Nanobody variants against a UxaA family hydrolase from Escherichia coli

The site on this UxaA family hydrolase posed a mixed chemical problem. Its strands and loops carry aliphatic side chains close to basic residues and exposed backbone groups, so a binder had to cover nonpolar surface while finding partners for the polar atoms nearby. All structures and effects described here were computed, and none was confirmed by experiment.

Target sequence, possibly a single domain of the protein: MNKTPILKLNNSDDVVIARTELPAGSWLESESMETRDLIPAGHKIALRDIPAGSAVKRYGQIIGFATRDIRQGEHIHVHNLGNRVDTTQHRKT

Starting nanobody: QVQLQESGGGLVQAGGSLRLSCAASGRTFSIYDMGWFRQAPGKEREFVATVEALLGNTVYADFVKGRFTLSRDNAKNMVYLQMNSLKPEDTAVYYCGATDGDIVPGVEEFVRYWGQGTQVTVSS

Here is the predicted structure of the unmutated complex.
Amino acid sequence: MNKTPILKLNNSDDVVIARTELPAGSWLESESMETRDLIPAGHKIALRDIPAGSAVKRYGQIIGFATRDIRQGEHIHVHNLGNRVDTTQHRKT
Amino acid sequence: QVQLQESGGGLVQAGGSLRLSCAASGRTFSIYDMGWFRQAPGKEREFVATVEALLGNTVYADFVKGRFTLSRDNAKNMVYLQMNSLKPEDTAVYYCGATDGDIVPGVEEFVRYWGQGTQVTVSS
């Protein structure tokens, strides 16, 4: 049986979890989306665009805040997820 | 590489309490999801509780809800499981687990590092 390569832990989540390592450009049939990064096994994938400062949910709980804009399909980890609301770092255009 | 050392196990009467500790060594403890699992004789290892790295939110298995409290102290690289109202069916070896990914209840293969375990025995 060809199982989906991800776990969705709660319908309200902003992330899914990769069951196996997923190369960038992997198609996730169940979510009708593509990965934008290499996703290590057991790591988070953004289900949707998440603006800087927004809360990120996993398993129905807020687990952190986006420290920069996150696009659907990106790897979510410490490079873009922090423990503080930090949308207000002054951004230059 | 992370090394985990459990402590605090022992023999206790039903209704009693124990506090388990997990000391982590190695770098970057603060980015790891940490968890407790247990294995009773003749049973498969089962999820007990997890605490996520950034905000410290916890998830508990249904069978321990209300009796156990999981906490972490990133300054000391410690995780604690306070176990109250212990029952004979809580008798097991308790394992600390860690990953820089996510600990998902029911999915042990995401746990990257395991301790050797500490025995908890609850007498009737």

Residues are numbered sequentially along each chain, not by an antibody scheme. Each variant was made from, and compared with, the best design at that point, called the reference.

The first variant, L to V at position 55 in CDR2, was predicted to be neutral. The leucine had lain against target I62, I63, G64 and N83, whereas valine reached only the isoleucines, and binder N57 gained contact with target Q61. The outer contacts appeared dispensable, and leucine stayed.

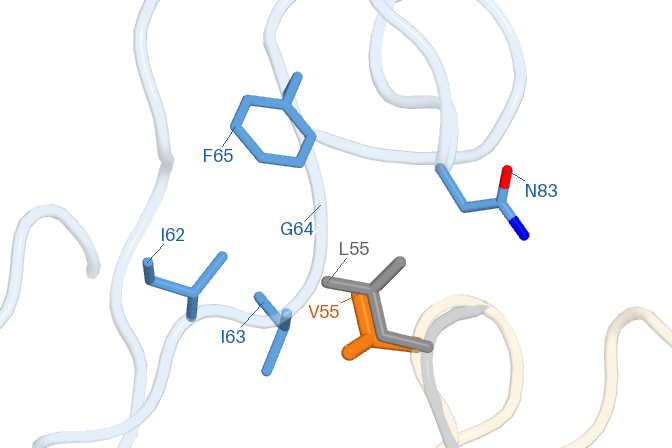
L to V at position 55 near target I62, I63, G64 and N83, with the old side chain gray, the new one orange and target residues blue. Only one of the repeated predictions is pictured each time, with dashes for its possible hydrogen bonds; the description keeps to bonds found in a majority of the models.

With E to D at position 52, also in CDR2, the modelled interface deteriorated. Glutamate had rested on target I63, while aspartate only grazed I63 and R58. The side chain kept its charge but probably became too short to pack well.

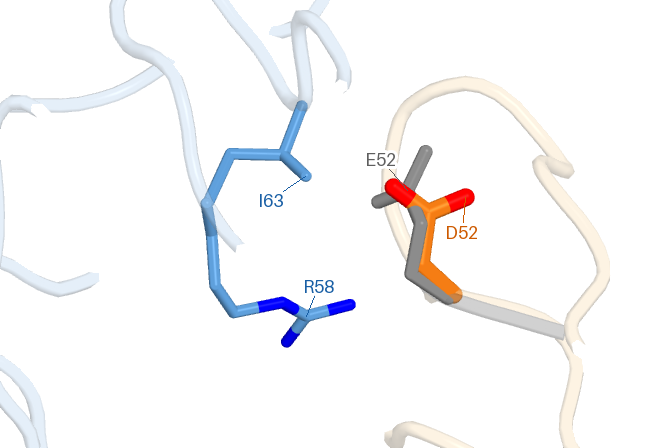
E to D at position 52, with target R58 and I63.

N to W at position 57 made a far poorer predicted binder. This CDR2 asparagine had formed a hydrogen bond to the backbone of target I62. Tryptophan lay against Q61 without that bond, suggesting that a bulky ring was a poor substitute for a small polar group.

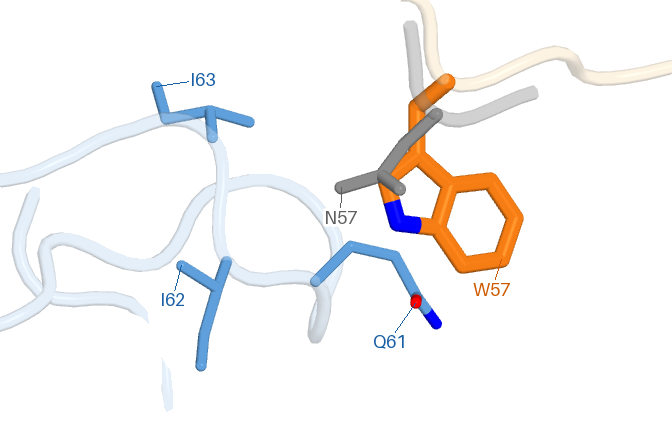
N to W at position 57, beside target Q61, I62 and I63.

Predicted affinity was higher with D to N at position 102 in CDR3, and this variant became the reference. Aspartate had formed salt bridges with target K44 and R58. Asparagine gave these up but hydrogen bonded to R58, still touched I17 and K44, and preserved the backbone-to-backbone bond with G42. It also bonded to the G42 backbone through its side chain, plausibly because an amide can donate a hydrogen bond where a carboxylate cannot.

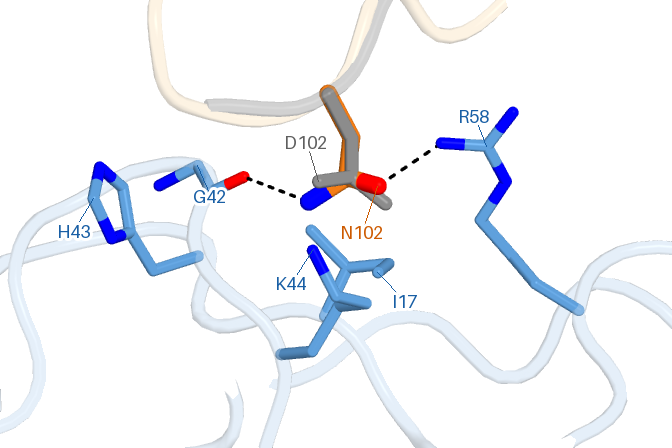
D to N at position 102, among target I17, G42, K44 and R58.

N to R at position 102 was predicted to be strongly deleterious. The complex could not be modelled reliably, so there were no new contacts to interpret. A long cation beside target K44 and R58 would be expected to suffer both crowding and repulsion.

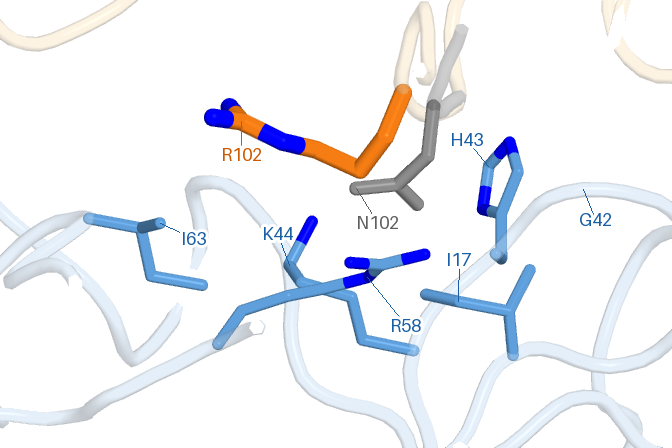
N to R at position 102, with target G42, K44 and R58.

The modelled interface improved with D to E at position 33 in CDR1. Both acids formed a salt bridge with target R58, so the contacts alone did not explain the gain, although the longer side chain may have met the arginine at a better angle. The reference now carried E33 and N102.

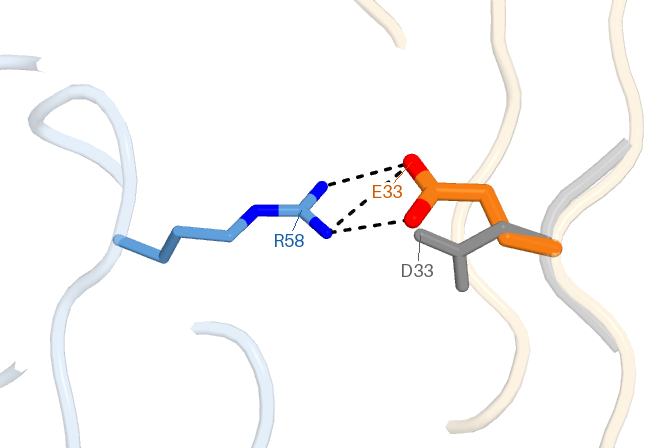
D to E at position 33, next to target R58.

L to Y at position 54 in CDR2 left predicted affinity about the same. Tyrosine retained the leucine's contacts with target L81 and G82, and also reached V78, packing against it and hydrogen bonding to its backbone. The added contacts brought no evident benefit, and leucine was kept.

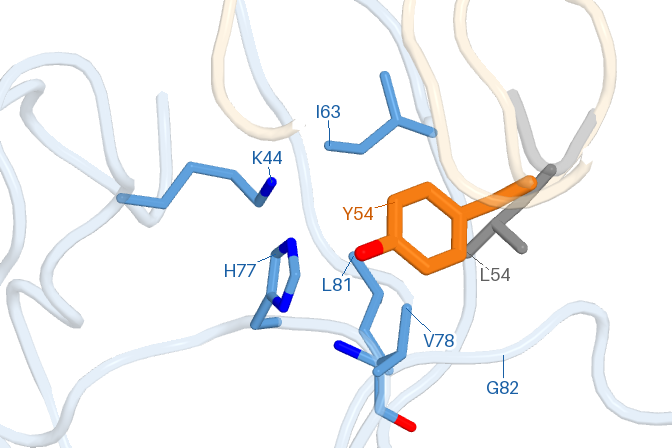
L to Y at position 54, near target V78, L81 and G82.

Reversing an earlier change, N to D at position 102 was predicted to be neutral. The salt bridges with target K44 and R58 returned, the side-chain bond to G42 disappeared, and binder L55 touched target F65. The advantage of asparagine seen alongside D33 was thus not apparent alongside E33, so it may have depended on context. N102 remained.

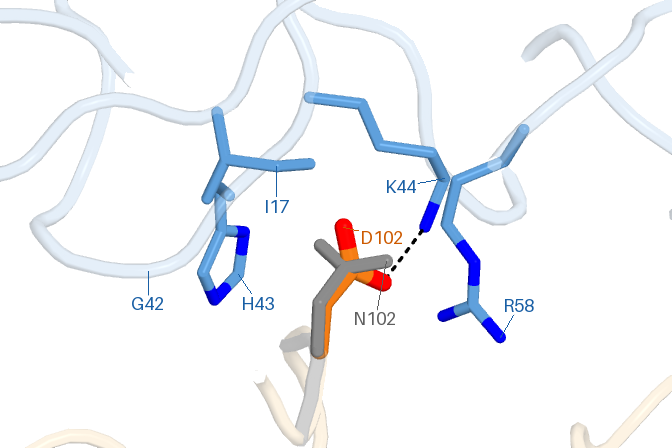
N to D at position 102, with target G42, K44 and R58.

E to Q at position 33 lowered predicted affinity. The salt bridge with target R58 became a hydrogen bond from a neutral amide. Since the side chains are nearly the same size, the loss pointed to the value of the negative charge.

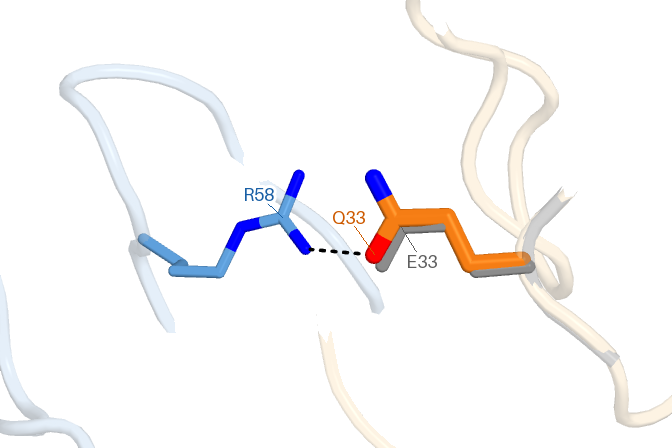
E to Q at position 33, facing target R58.

V to F at position 104 in CDR3 gave a poorer predicted binder. Valine had touched target L9, and phenylalanine extended to I17 and R58 as well. Elsewhere, binder N102 traded contact with target K44 for packing on R58, binder V107 met target L7, and binder E109 formed a salt bridge with target R19. The ring may have disturbed the seating of the loop at a cost that these new contacts did not repay.

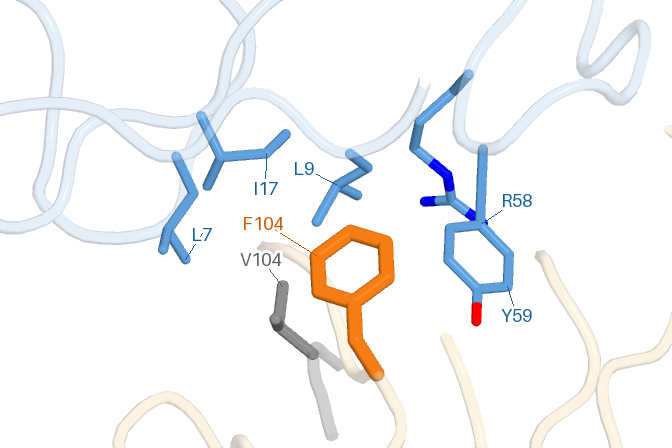
V to F at position 104, among target L9, I17 and R58.

The modelled interface deteriorated sharply with N to Y at position 102. Tyrosine kept the backbone pairing with target G42 and lay against L9, I17 and R58, but lost the side-chain hydrogen bonds and the K44 contact. Binder T58 also lost its backbone bond to target Q61, suggesting that the extra bulk shifted the nanobody as far away as CDR2.

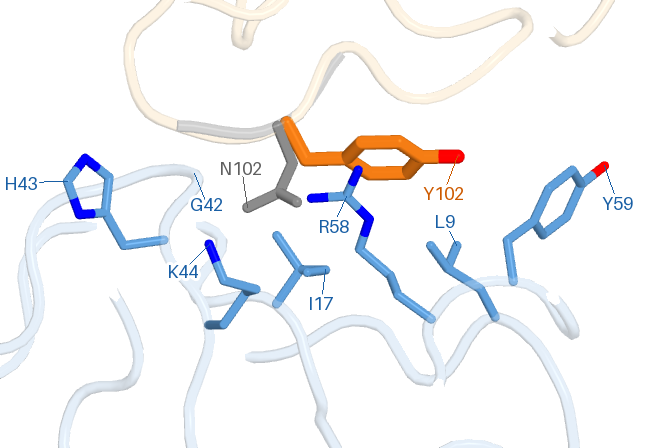
N to Y at position 102, with target L9, I17, G42 and R58.

E to M at position 52 had no appreciable effect on predicted affinity and was not adopted. Methionine kept the contact with target I63 and added R58. Binder N102 also packed against R58, the backbone of binder I103 bonded to it, and binder N57 bonded to target Q61. A negative charge was apparently not essential when a long nonpolar chain filled the space.

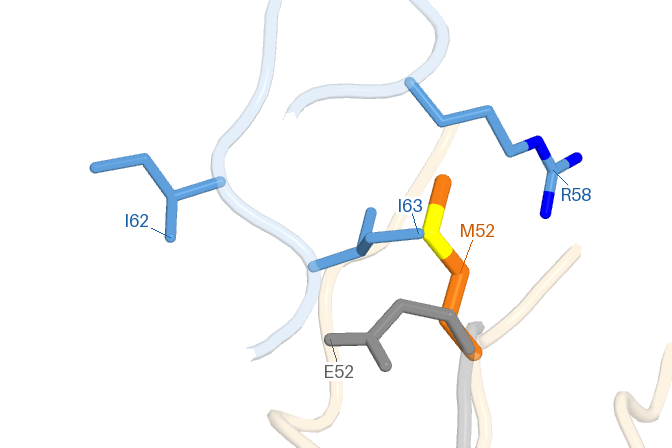
E to M at position 52, beside target R58 and I63.

D to G at position 100 in CDR3 was predicted to be deleterious. The backbone hydrogen bond to target H77 survived, so the contacts did not account for the decline. Glycine may have made the loop too flexible.

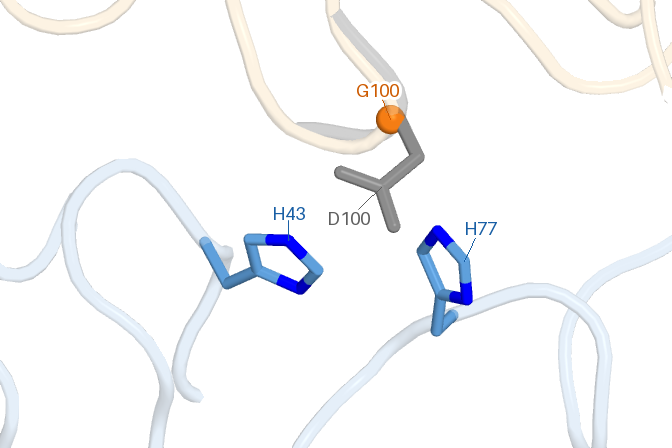
D to G at position 100, near target H43 and H77.

With N to S at position 102, the modelled interface was about as good as before, and asparagine stayed. Serine maintained the backbone pairing with target G42 and the hydrogen bond to R58, against which it also packed. It gave up I17, K44 and the side-chain bond to G42, while binder L55 touched target F65. Small size and polarity seemed to matter more here than any particular side-chain contact.

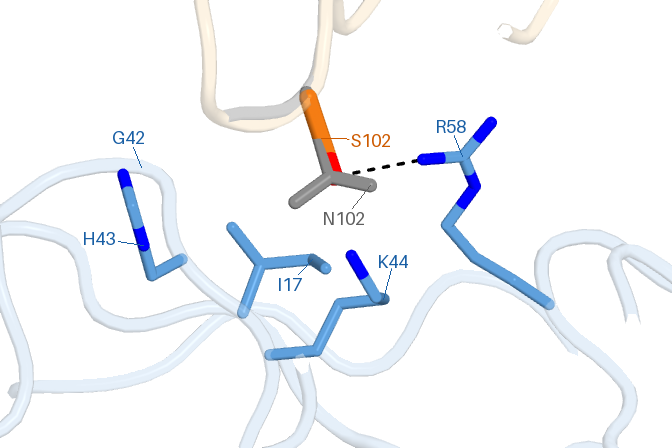
N to S at position 102, with target I17, G42, K44 and R58.

N to T at position 57 produced a better predicted binder and joined E33 and N102 in the reference. Threonine preserved the hydrogen bond to the backbone of target I62 and added packing against Q61, a combination suited to its hydroxyl and methyl groups. Binder L55 also reached target F65, though that contact had appeared in neutral variants too.

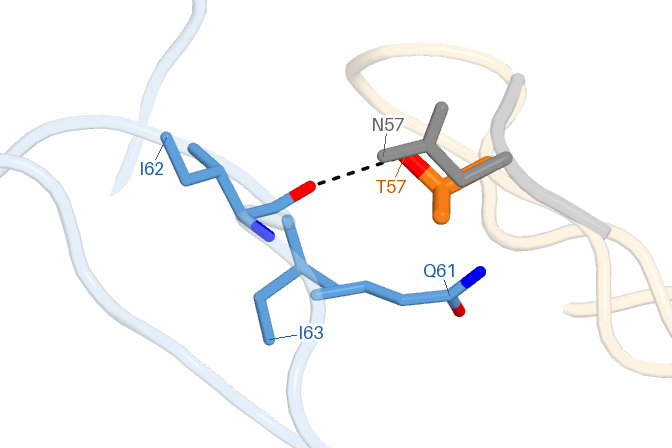
N to T at position 57, against target Q61 and I62.

Predicted affinity was much lower with E to Y at position 33. Tyrosine packed against target R58 and hydrogen bonded to it, but could not form the salt bridge. Binder Y32 moved onto target H77 and V78, and the binder I103 backbone bonded to R58. Meanwhile binder I31, D100 and N102 lost their contacts with target V78, H77 and K44, respectively. Added bulk probably compounded the loss of charge.

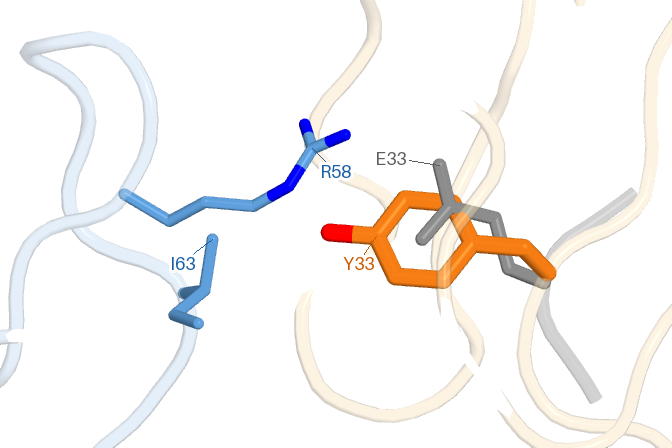
E to Y at position 33, with target R58 and I63.

The modelled interface deteriorated with E to Q at position 52. Glutamine still touched target I63 and gained a hydrogen bond to its backbone, but binder L55 lost target F65 and binder P105 lost target Y59. Length alone was evidently insufficient, and the new bond may have pulled the loops into a less favorable arrangement.

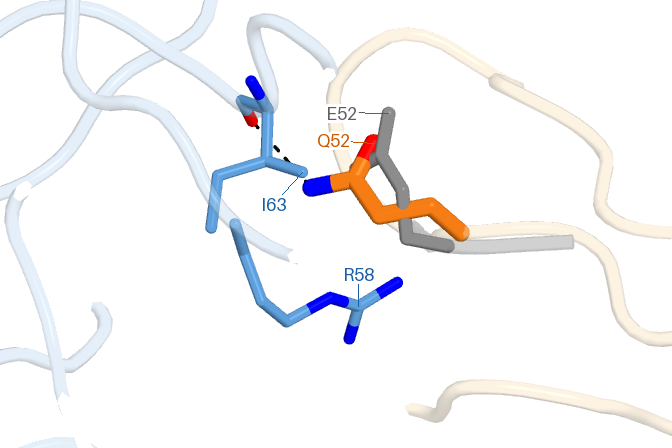
E to Q at position 52, near target R58 and I63.

F to L at position 110 in CDR3 was predicted to be neutral. Phenylalanine had covered target L7, I17, R19, A41 and G42, whereas leucine touched only G42. Binder V107 came to rest on L7, perhaps compensating in part. Phenylalanine was retained.

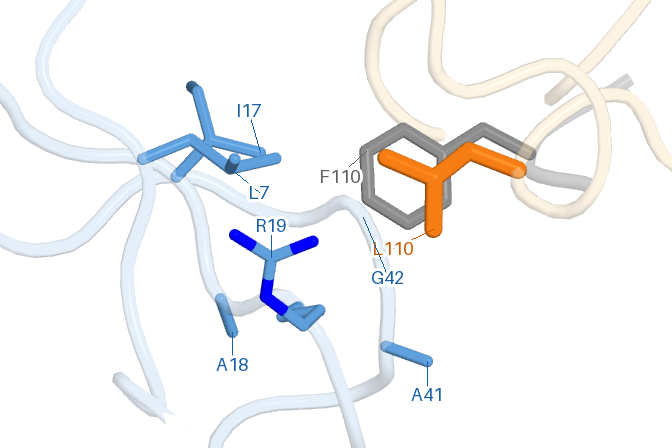
F to L at position 110, among target L7, I17, R19, A41 and G42.

The best design overall combined D to E at position 33, N to T at position 57 and D to N at position 102. It was a far better predicted binder than the starting nanobody, and its interface was modelled with confidence.

Final sequence: QVQLQESGGGLVQAGGSLRLSCAASGRTFSIYEMGWFRQAPGKEREFVATVEALLGTTVYADFVKGRFTLSRDNAKNMVYLQMNSLKPEDTAVYYCGATDGNIVPGVEEFVRYWGQGTQVTVSS

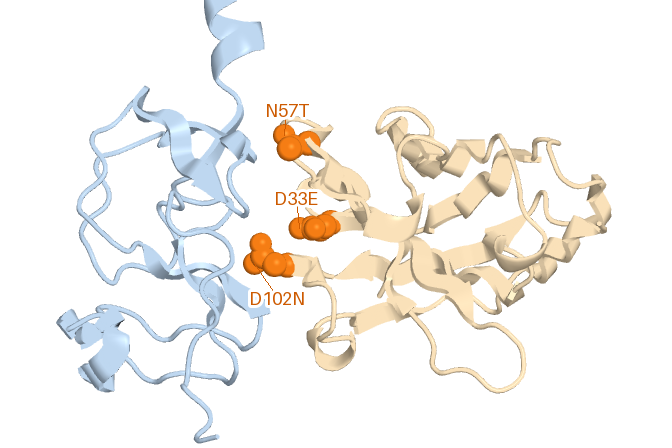
The final complex, with the target pale blue, the binder pale orange and side chains that differ from the start as orange spheres.

Taken together, the predictions favored a binder that engaged target R58 and the exposed backbone at G42 and I62. Binder position 33 did best with an acid, preferably glutamate, paired with R58. Position 102 needed a small polar residue, with asparagine, aspartate and serine comparable alongside E33. Position 57 favored threonine, which bonded to I62 while packing on Q61. Against target I63, position 52 accepted glutamate or methionine but fared worse with aspartate or glutamine. Binder positions 54, 55 and 110 supplied nonpolar cover and tolerated the replacements tried. The predictions argued against aromatic rings at binder positions 33, 57, 102 and 104, arginine at 102 and glycine at 100.